A minibinder for the nucleoside triphosphatase YtkD

The binder covers a surface of YtkD, a nucleoside triphosphatase from Bacillaceae, made of strands, a loop near the start of the chain, a positively charged loop and a tyrosine on a helix. It has 92 residues and meets this surface with its second and third helices. Every structure and binding effect described here is computed, not measured.

Target: MELFYDYLGSKVHFSFSSNEFNQEAKHVIVICYKEGQWLLTKHKKRGLEFPGGKLEEGECIEAAAKREVYEETGALIKELHWVAQYEVFEKNKSFCKAVYFAQIDQLIKKVDYLETDGPFFVTESQIEERRQEMFSYIMKDLVMDLCLKHVKEQLLSQNV

Starting binder: SDEKLDELEEEVEEFFEGKDDEDAEDMHRALRNAVERIREVDEEFTREYMERLAPLVRRYAANVKEDGNPGDAATILRIVDDLEAIYDERRQ

Predicted complex (target, then binder):
């Protein structure tokens, strides 16, 4: 369990272990990867970020991950792996987010990507510069640093 | 005292009342956290946080203005300016 402040100033309890939390995640973030590149979406308001969002009523988290990735990028997931969960604390309440890693099969070109302008691929060197203004604040969190390191060291290194 | 900060906290709550889109929720949380950090007087964390807060709110305000709400954009920009002024005052 790691404790820190997120980019928006909230206390966070973070874990790579699935059983450290009292509540289920209500949000998902999906770290997407295809053929040596990271797949982001161009959020109309926030900038470049990994796909994600809130769960819909009655929706399981893996379904939400697949739905958000498809809605925002047109991508179809080949493999989906749970990475981490974290709890974000507000004054008298908290909520949890889950982070998944997805290997992408193919992209379907869509007419409408809703809240985004569709897929955007970045290289390893580009994602290392995610503090640049074109990236969403979601990309600038220690959560993202921890998860990307874990994915590269534990999930991608096994496929080399 | 905390009277000025309490008044500004109320303005933050009033500004976000009825705004339930994800970006508004995130900015509401960011501004609540700013108020709390200023009240707690955690100098190092608060300074770093206040420095990144203004760009976050300016981006949000620009989006609000482009959505046709220039009055709201001006209001939220004033709120962050007032927070910065209170923070600067307490540092002296």
């Amino acid at each position: 369990m790691e404790l820190f402040y997120d980019y928006l100033g909230s206390k966070v309890h973070f874990s790579f272990s699935s059983n450290e939390f009292n509540q289920e995640a209500k949000h998902v973030i999906v770290i997407c990867y295809k053929e040596g590149q990271w797949l982001l979406t161009k959020h109309k308001k926030r900038g470049l970020e990994f796909p994600g969002g809130k769960l819909e009523e009655g929706e399981c988290i893996e379904a939400a991950a697949k739905r958000e990735v498809y809605e925002e990028t047109g991508a179809l997931i080949k493999e989906l792996h749970w990475v981490a969960q974290y709890e974000v604390f507000e004054k008298n309440k908290s909520f949890c987010k889950a982070v998944y890693f997805a290997q992408i099969d193919q992209l379907i070109k869509k007419v409408d990507y809703l809240e985004t302008d569709g897929p955007f691929f970045v290289t390893e060197s580009q994602i290392e510069e995610r503090r640049q203004e074109m990236f969403s604040y979601i990309m600038k969190d220690l959560v993202m640093d921890l998860c990307l390191k874990h994915v590269k060291e534990q999930l991608l290194s096994q496929n080399v | 005292s905390d009277e000025k900060l309490d008044e500004l906290e109320e303005e933050v709550e009033e500004f976000f009342e009825g705004k339930d889109d994800e970006d508004a929720e995130d900015m509401h949380r960011a501004l609540r956290n700013a108020v709390e950090r200023i009240r707690e007087v955690d100098e190092e964390f608060t300074r770093e946080y206040m420095e990144r807060l203004a760009p976050l709110v300016r981006r949000y305000a620009a989006n609000v203005k482009e959505d046709g709400n220039p009055g709201d954009a001006a209001t939220i920009l004033r709120i962050v300016d007032d927070l910065e002024a209170i923070y600067d005052e307490r540092r002296q």

Each step makes substitutions in the best design so far and is judged against it.

What does L56W/N63T do? The binder's L56 rests on the target's Y7 and Y137, and N63 hydrogen-bonds to the backbone of target K45. The design is predicted to bind much worse. W56 trades Y7 for L8, T63 loses the hydrogen bond, and binder R59 lets go of the K45 and R46 backbone. Either substitution could be responsible.

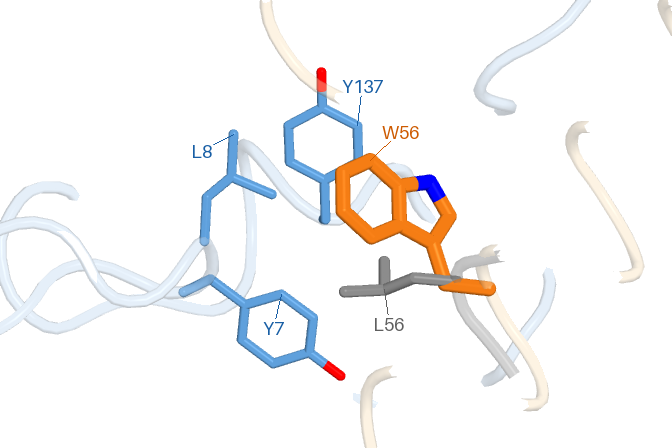
L56W beside target Y7, L8 and Y137, with the old side chain gray, the new one orange and target residues blue. Each close-up shows one of several predicted models, with close polar atoms joined by dashes; the description keeps to bonds found in a majority of the models.

How does D26Y/Y49E fare? Binder D26 touches target L8 and hydrogen-bonds to Y137, while Y49 covers target L8 and G9 and bonds to the L8 backbone. The predicted effect is strongly negative. Y26 bonds to target K97 in place of Y137, and E49 only grazes Y5. Uncovering L8 and G9 may contribute, though the two changes cannot be separated.

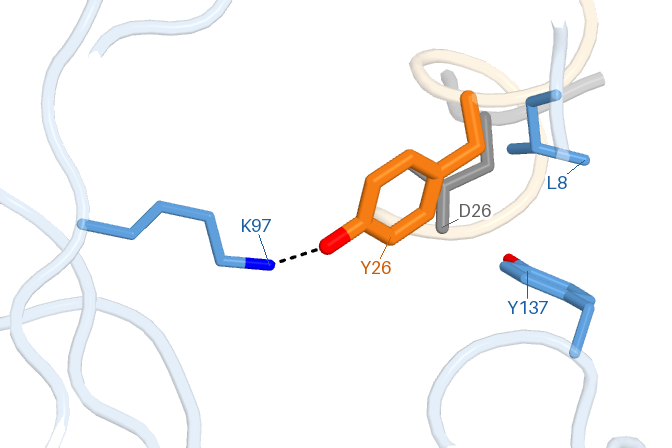
D26Y with target L8, K97 and Y137.

What about D26W/N33A? Besides D26, with its bond to target Y137, this replaces N33, which hydrogen-bonds to target S10 and the backbone of L8 and G9. It is predicted to bind worse. Both new side chains still touch the target, but neither makes those bonds, which suggests that nonpolar contact does not replace them.

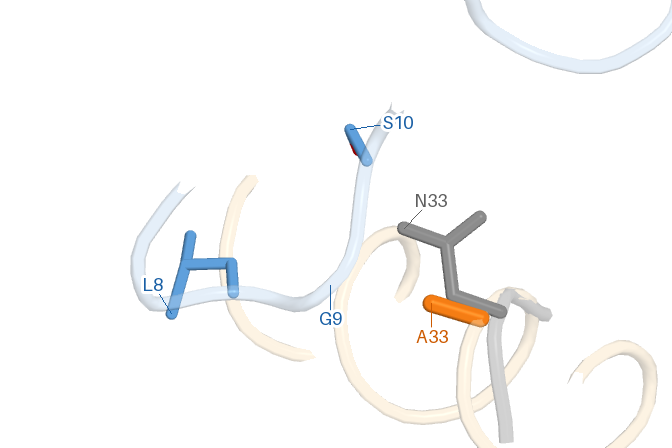
N33A with target L8, G9 and S10.

Does E25D/F45L matter? Binder E25 forms a salt bridge with target K54, and F45 lies against target Y5. Predicted binding is about the same. The shorter D25 loses the bridge and L45 still reaches Y5, so neither that bridge nor a ring at 45 seems essential. The pair is not kept.

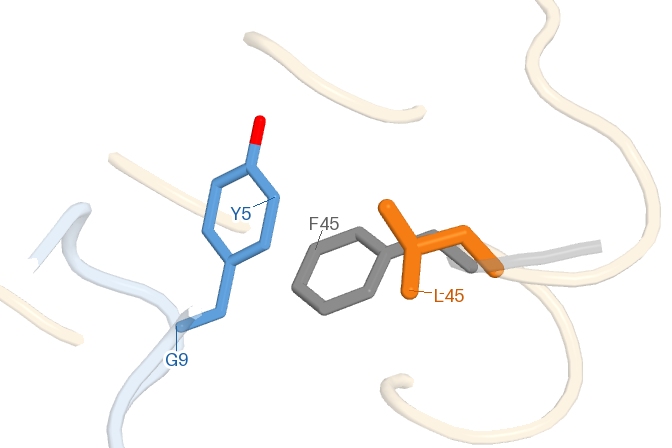
F45L with target Y5 and G9.

What follows from R29K? The binder's arginine pairs with target D6, hydrogen-bonds to S10 and lies across L8, V88 and E90. The predicted effect is negative. Lysine keeps only E90, with which it forms a salt bridge, so positive charge alone evidently does not reproduce arginine's fit.

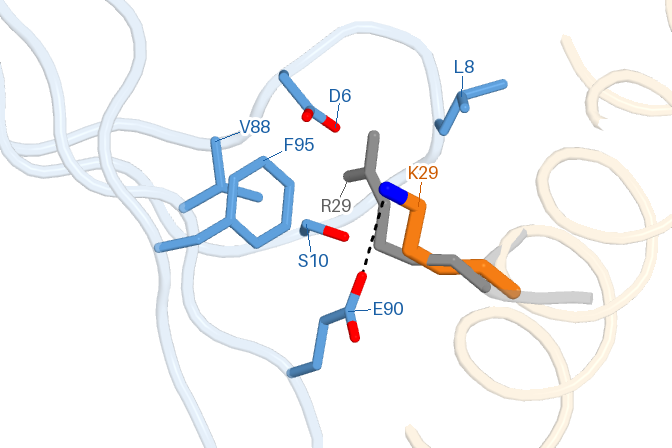
R29K with target D6, L8, S10, V88, E90 and F95.

How does R37F compare? Binder R37 leans on target Y5 and hydrogen-bonds to it. The design is predicted to bind better and becomes the best design so far. F37 contacts both Y5 and G9. A flat, nonpolar ring probably suits the tyrosine and the surface that glycine leaves open better than a flexible, charged chain does.

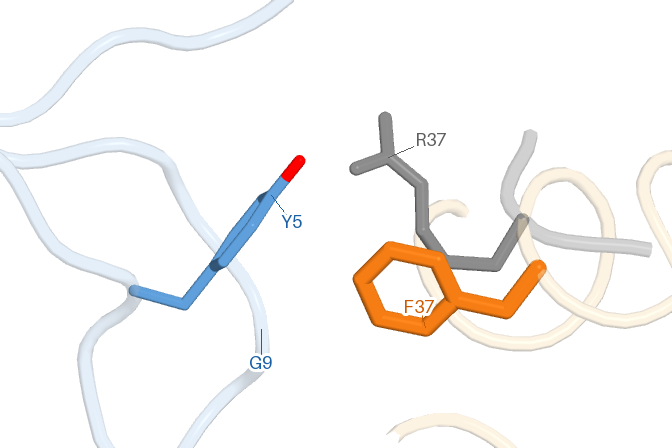
R37F with target Y5 and G9.

What comes of A30V/L56F? Binder A30 sits against target L8, and L56 against Y7 and Y137. The pair is predicted to bind worse. V30 stays on L8, while F56 shifts from Y7 to L8, as tryptophan did. Crowding around L8 is plausible, but could come from either larger residue.

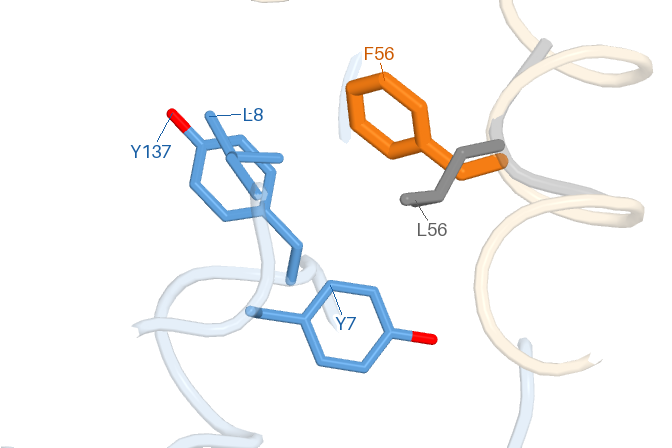
L56F with target Y7, L8 and Y137.

What happens with N33Q? The binder's asparagine hydrogen-bonds to target L8, G9 and S10. The predicted effect is large and negative. Glutamine touches G9 but makes none of these bonds. It carries the same amide one carbon farther out, so exact reach appears to matter.

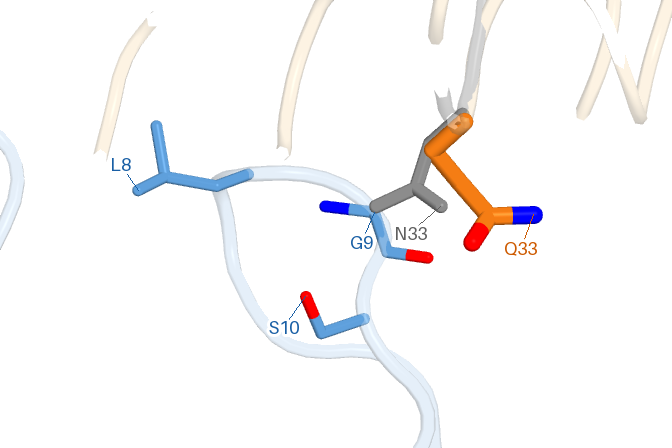
N33Q with target L8, G9 and S10.

And N33T? This replaces the same asparagine, bonded to target L8, G9 and S10, with a shorter polar residue. It is predicted to bind far worse. Threonine keeps only the G9 contact; its hydroxyl presumably cannot stand in for a well-placed amide.

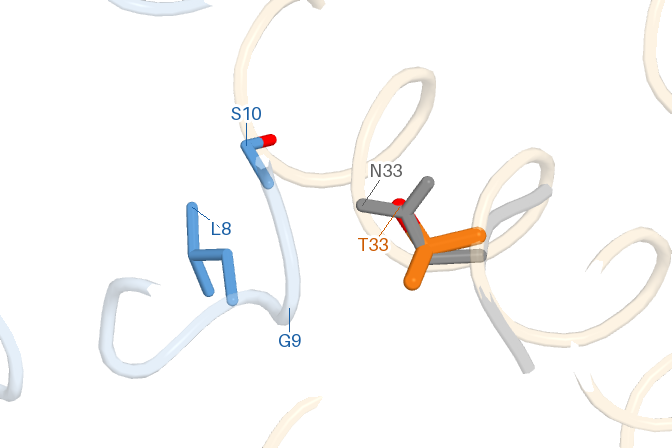
N33T with target L8, G9 and S10.

What does D23Q/N63E bring? Binder D23 forms a salt bridge with target R46, and N63 bonds to the K45 backbone. The predicted effect is negative. Both new residues simply rest against K45, and E63 forms no salt bridge despite its charge. Either lost polar interaction might explain the result.

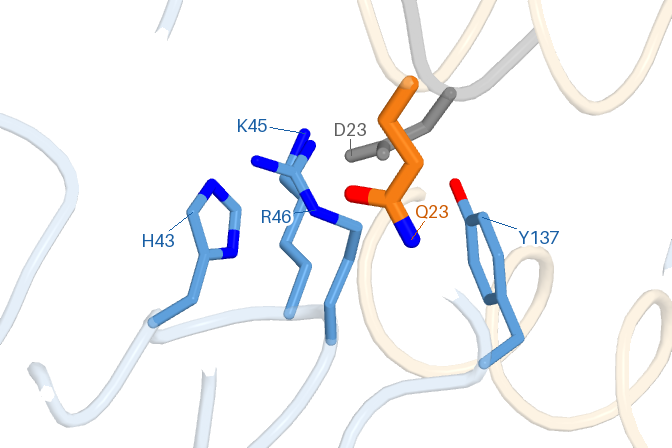
D23Q with target H43, K45, R46 and Y137.

How does R29M turn out? Binder R29 now bridges to both D6 and E90 of the target and also contacts L8, S10 and V88. Predicted binding hardly changes, and the substitution is not kept. Methionine touches only E90, so arginine's network seems dispensable. The contacts do not explain why lysine fared worse in the earlier design.

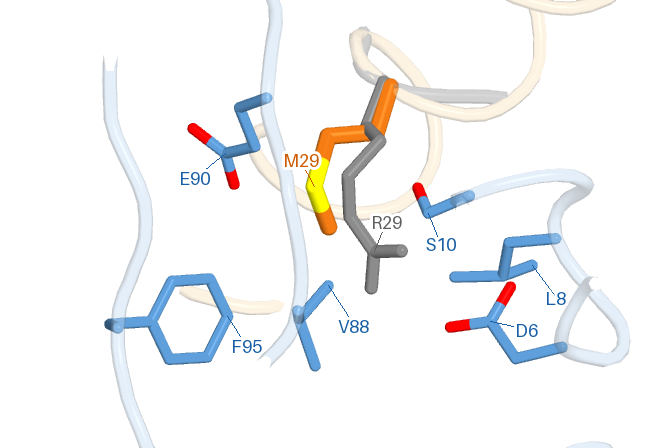
R29M with target D6, L8, S10, V88, E90 and F95.

What is the effect of D26E/F37V? Binder D26 contacts target L8 and Y137, and F37 covers Y5 and G9. The design is predicted to bind worse. E26 keeps the hydrogen bond to Y137 but no longer packs against it, and V37 has no lasting target contact. Losing the ring is a likely cause, though it is not tested alone.

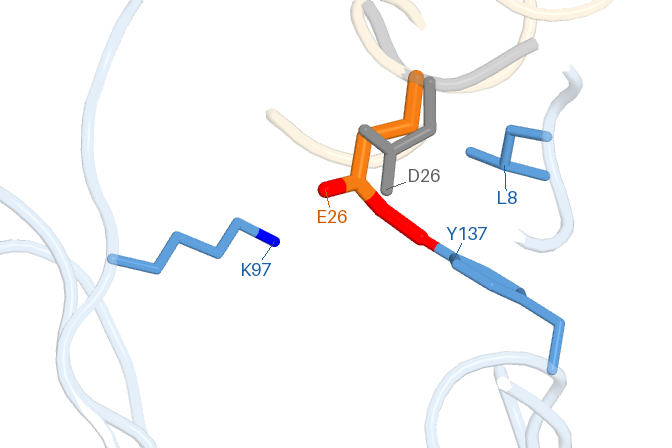
D26E with target L8, K97 and Y137.

Does E22A make a difference? Binder E22 brushes target K54. The predicted effect is neutral, and the glutamate stays. Alanine makes no steady contact, suggesting that this peripheral touch adds little.

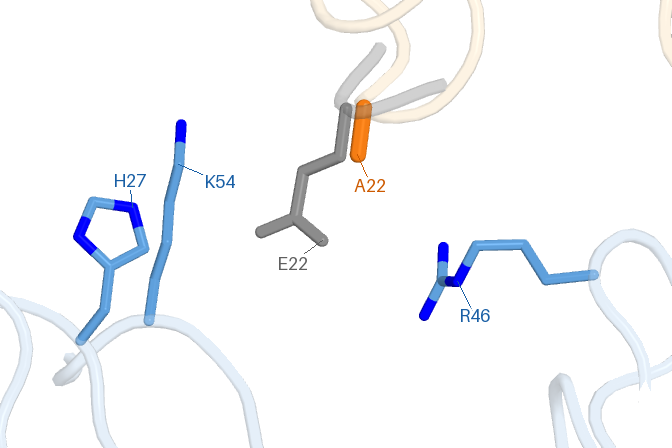
E22A with target H27, R46 and K54.

Where does N33T/F37M lead? Binder N33 bonds to target L8, G9 and S10, and F37 lies on Y5 and G9. The predicted effect is strongly negative. T33 again lacks the hydrogen bonds, and M37 scarcely reaches G9. N33T alone caused a large predicted loss, so methionine's share is unclear.

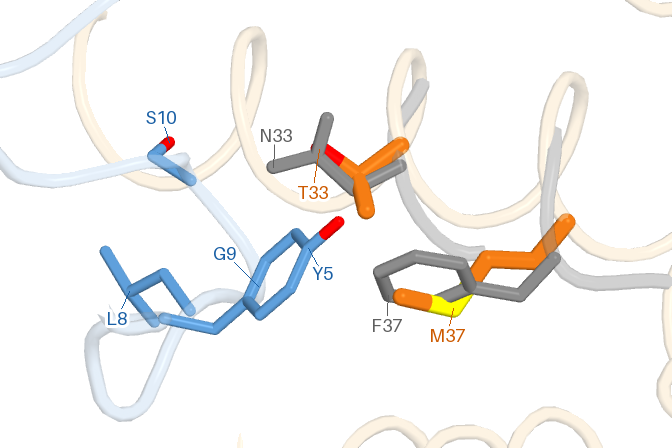
N33T/F37M with target Y5, L8, G9 and S10.

What about D23Y/F45L? Binder D23 pairs with target R46, and F45 touches Y5. This design is predicted to bind better, and both substitutions join the best design so far. Y23 gives up the salt bridge to lie against target K45, R46 and Y137, L45 stays on Y5, and binder L56 gains contact with L8. Aromatic rings often settle well on the long side chains of lysine and arginine. Since F45L appeared in a neutral pair earlier, Y23 is the likelier source, but neither is tested alone.

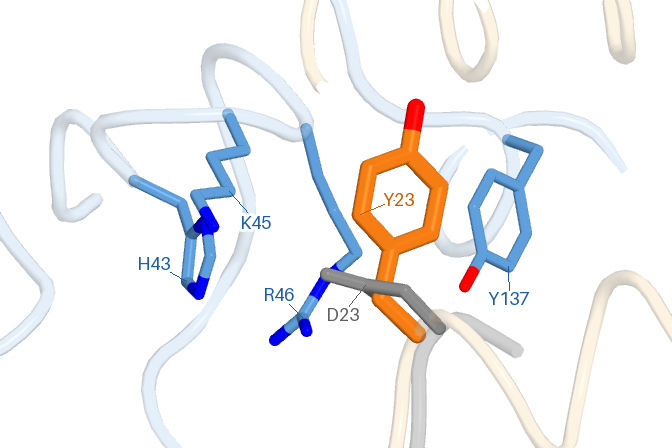
D23Y with target H43, K45, R46 and Y137.

How does F15L/Y49K do? Binder F15, on the first helix, has no steady target contact, whereas Y49 covers target L8 and G9 and bonds to the L8 backbone. The pair is predicted to bind worse. L15 remains out of contact, K49 only skims target Y5, and binder F37 loses Y5. The change at 49 looks the likelier cause.

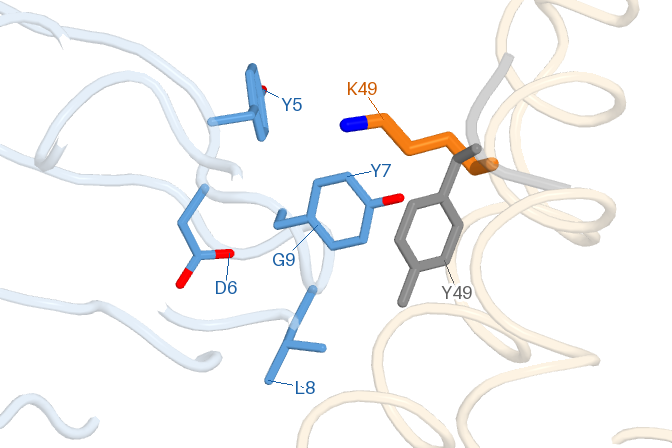
Y49K with target Y5, D6, Y7, L8 and G9.

What does Y49K do by itself? It replaces the same tyrosine over target L8 and G9. The predicted effect is negative, so F15L is not needed for a loss. Again K49 hardly meets the target, F37 leaves Y5, and binder R52 loses a bond to the target's D6 backbone. The tyrosine probably both grips the target and steadies its neighbors.

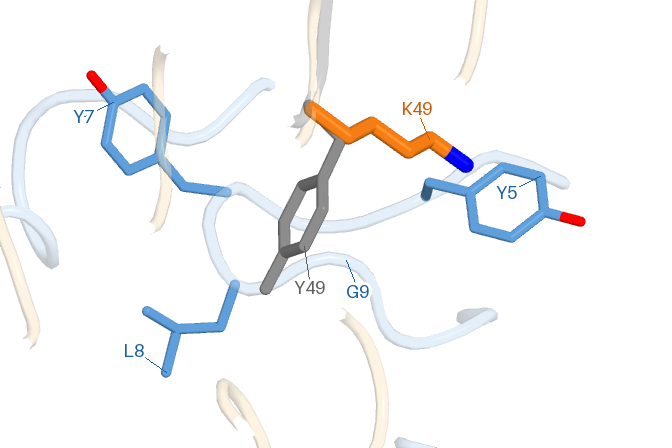
Y49K with target Y5, Y7, L8 and G9.

What changes with K4E/E7A? Both residues lie on the binder's first helix without steady target contact. Predicted binding is essentially unchanged, and the pair is not kept. The new residues also stay clear of the target, which probably explains the result.

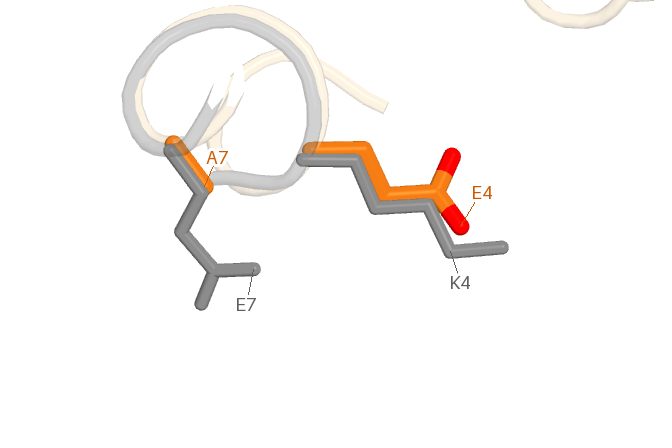
K4E/E7A, with no target residue close enough to draw.

The best design overall carries D23Y/R37F/F45L. It is predicted to bind better than the start, and its modelled interface is a confident one.

Final binder: SDEKLDELEEEVEEFFEGKDDEYAEDMHRALRNAVEFIREVDEELTREYMERLAPLVRRYAANVKEDGNPGDAATILRIVDDLEAIYDERRQ

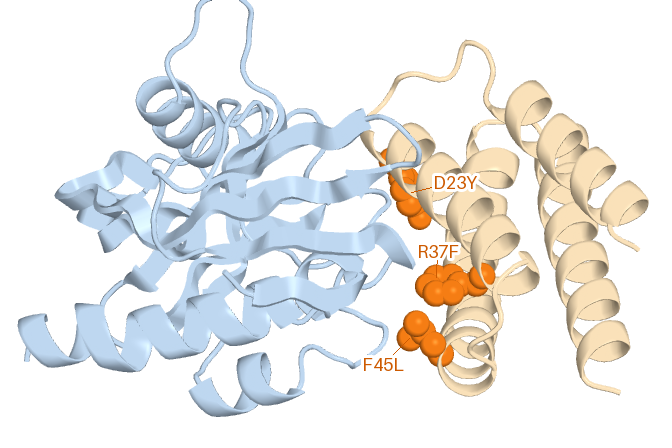
The final complex, with the target pale blue, the binder pale orange and side chains that differ from the start as orange spheres.

What does this target want from a binder? The predictions favor a close fit around its stretch from Y5 to S10: asparagine at binder position 33 to bond with L8, G9 and S10, tyrosine at 49 to cover L8 and G9, and phenylalanine at 37 against Y5 and G9. On evidence from paired substitutions only, they also favor tyrosine at 23 against the target's K45, R46 and Y137, while keeping the binder's D26, A30, L56 and N63. Position 45 accepts leucine or phenylalanine, position 29 accepts arginine or methionine, and 4, 7, 22 and 25 appear tolerant. The predictions argue against glutamine or threonine at 33, charged residues at 49, lysine at 29 and, less certainly, large rings at 26 or 56.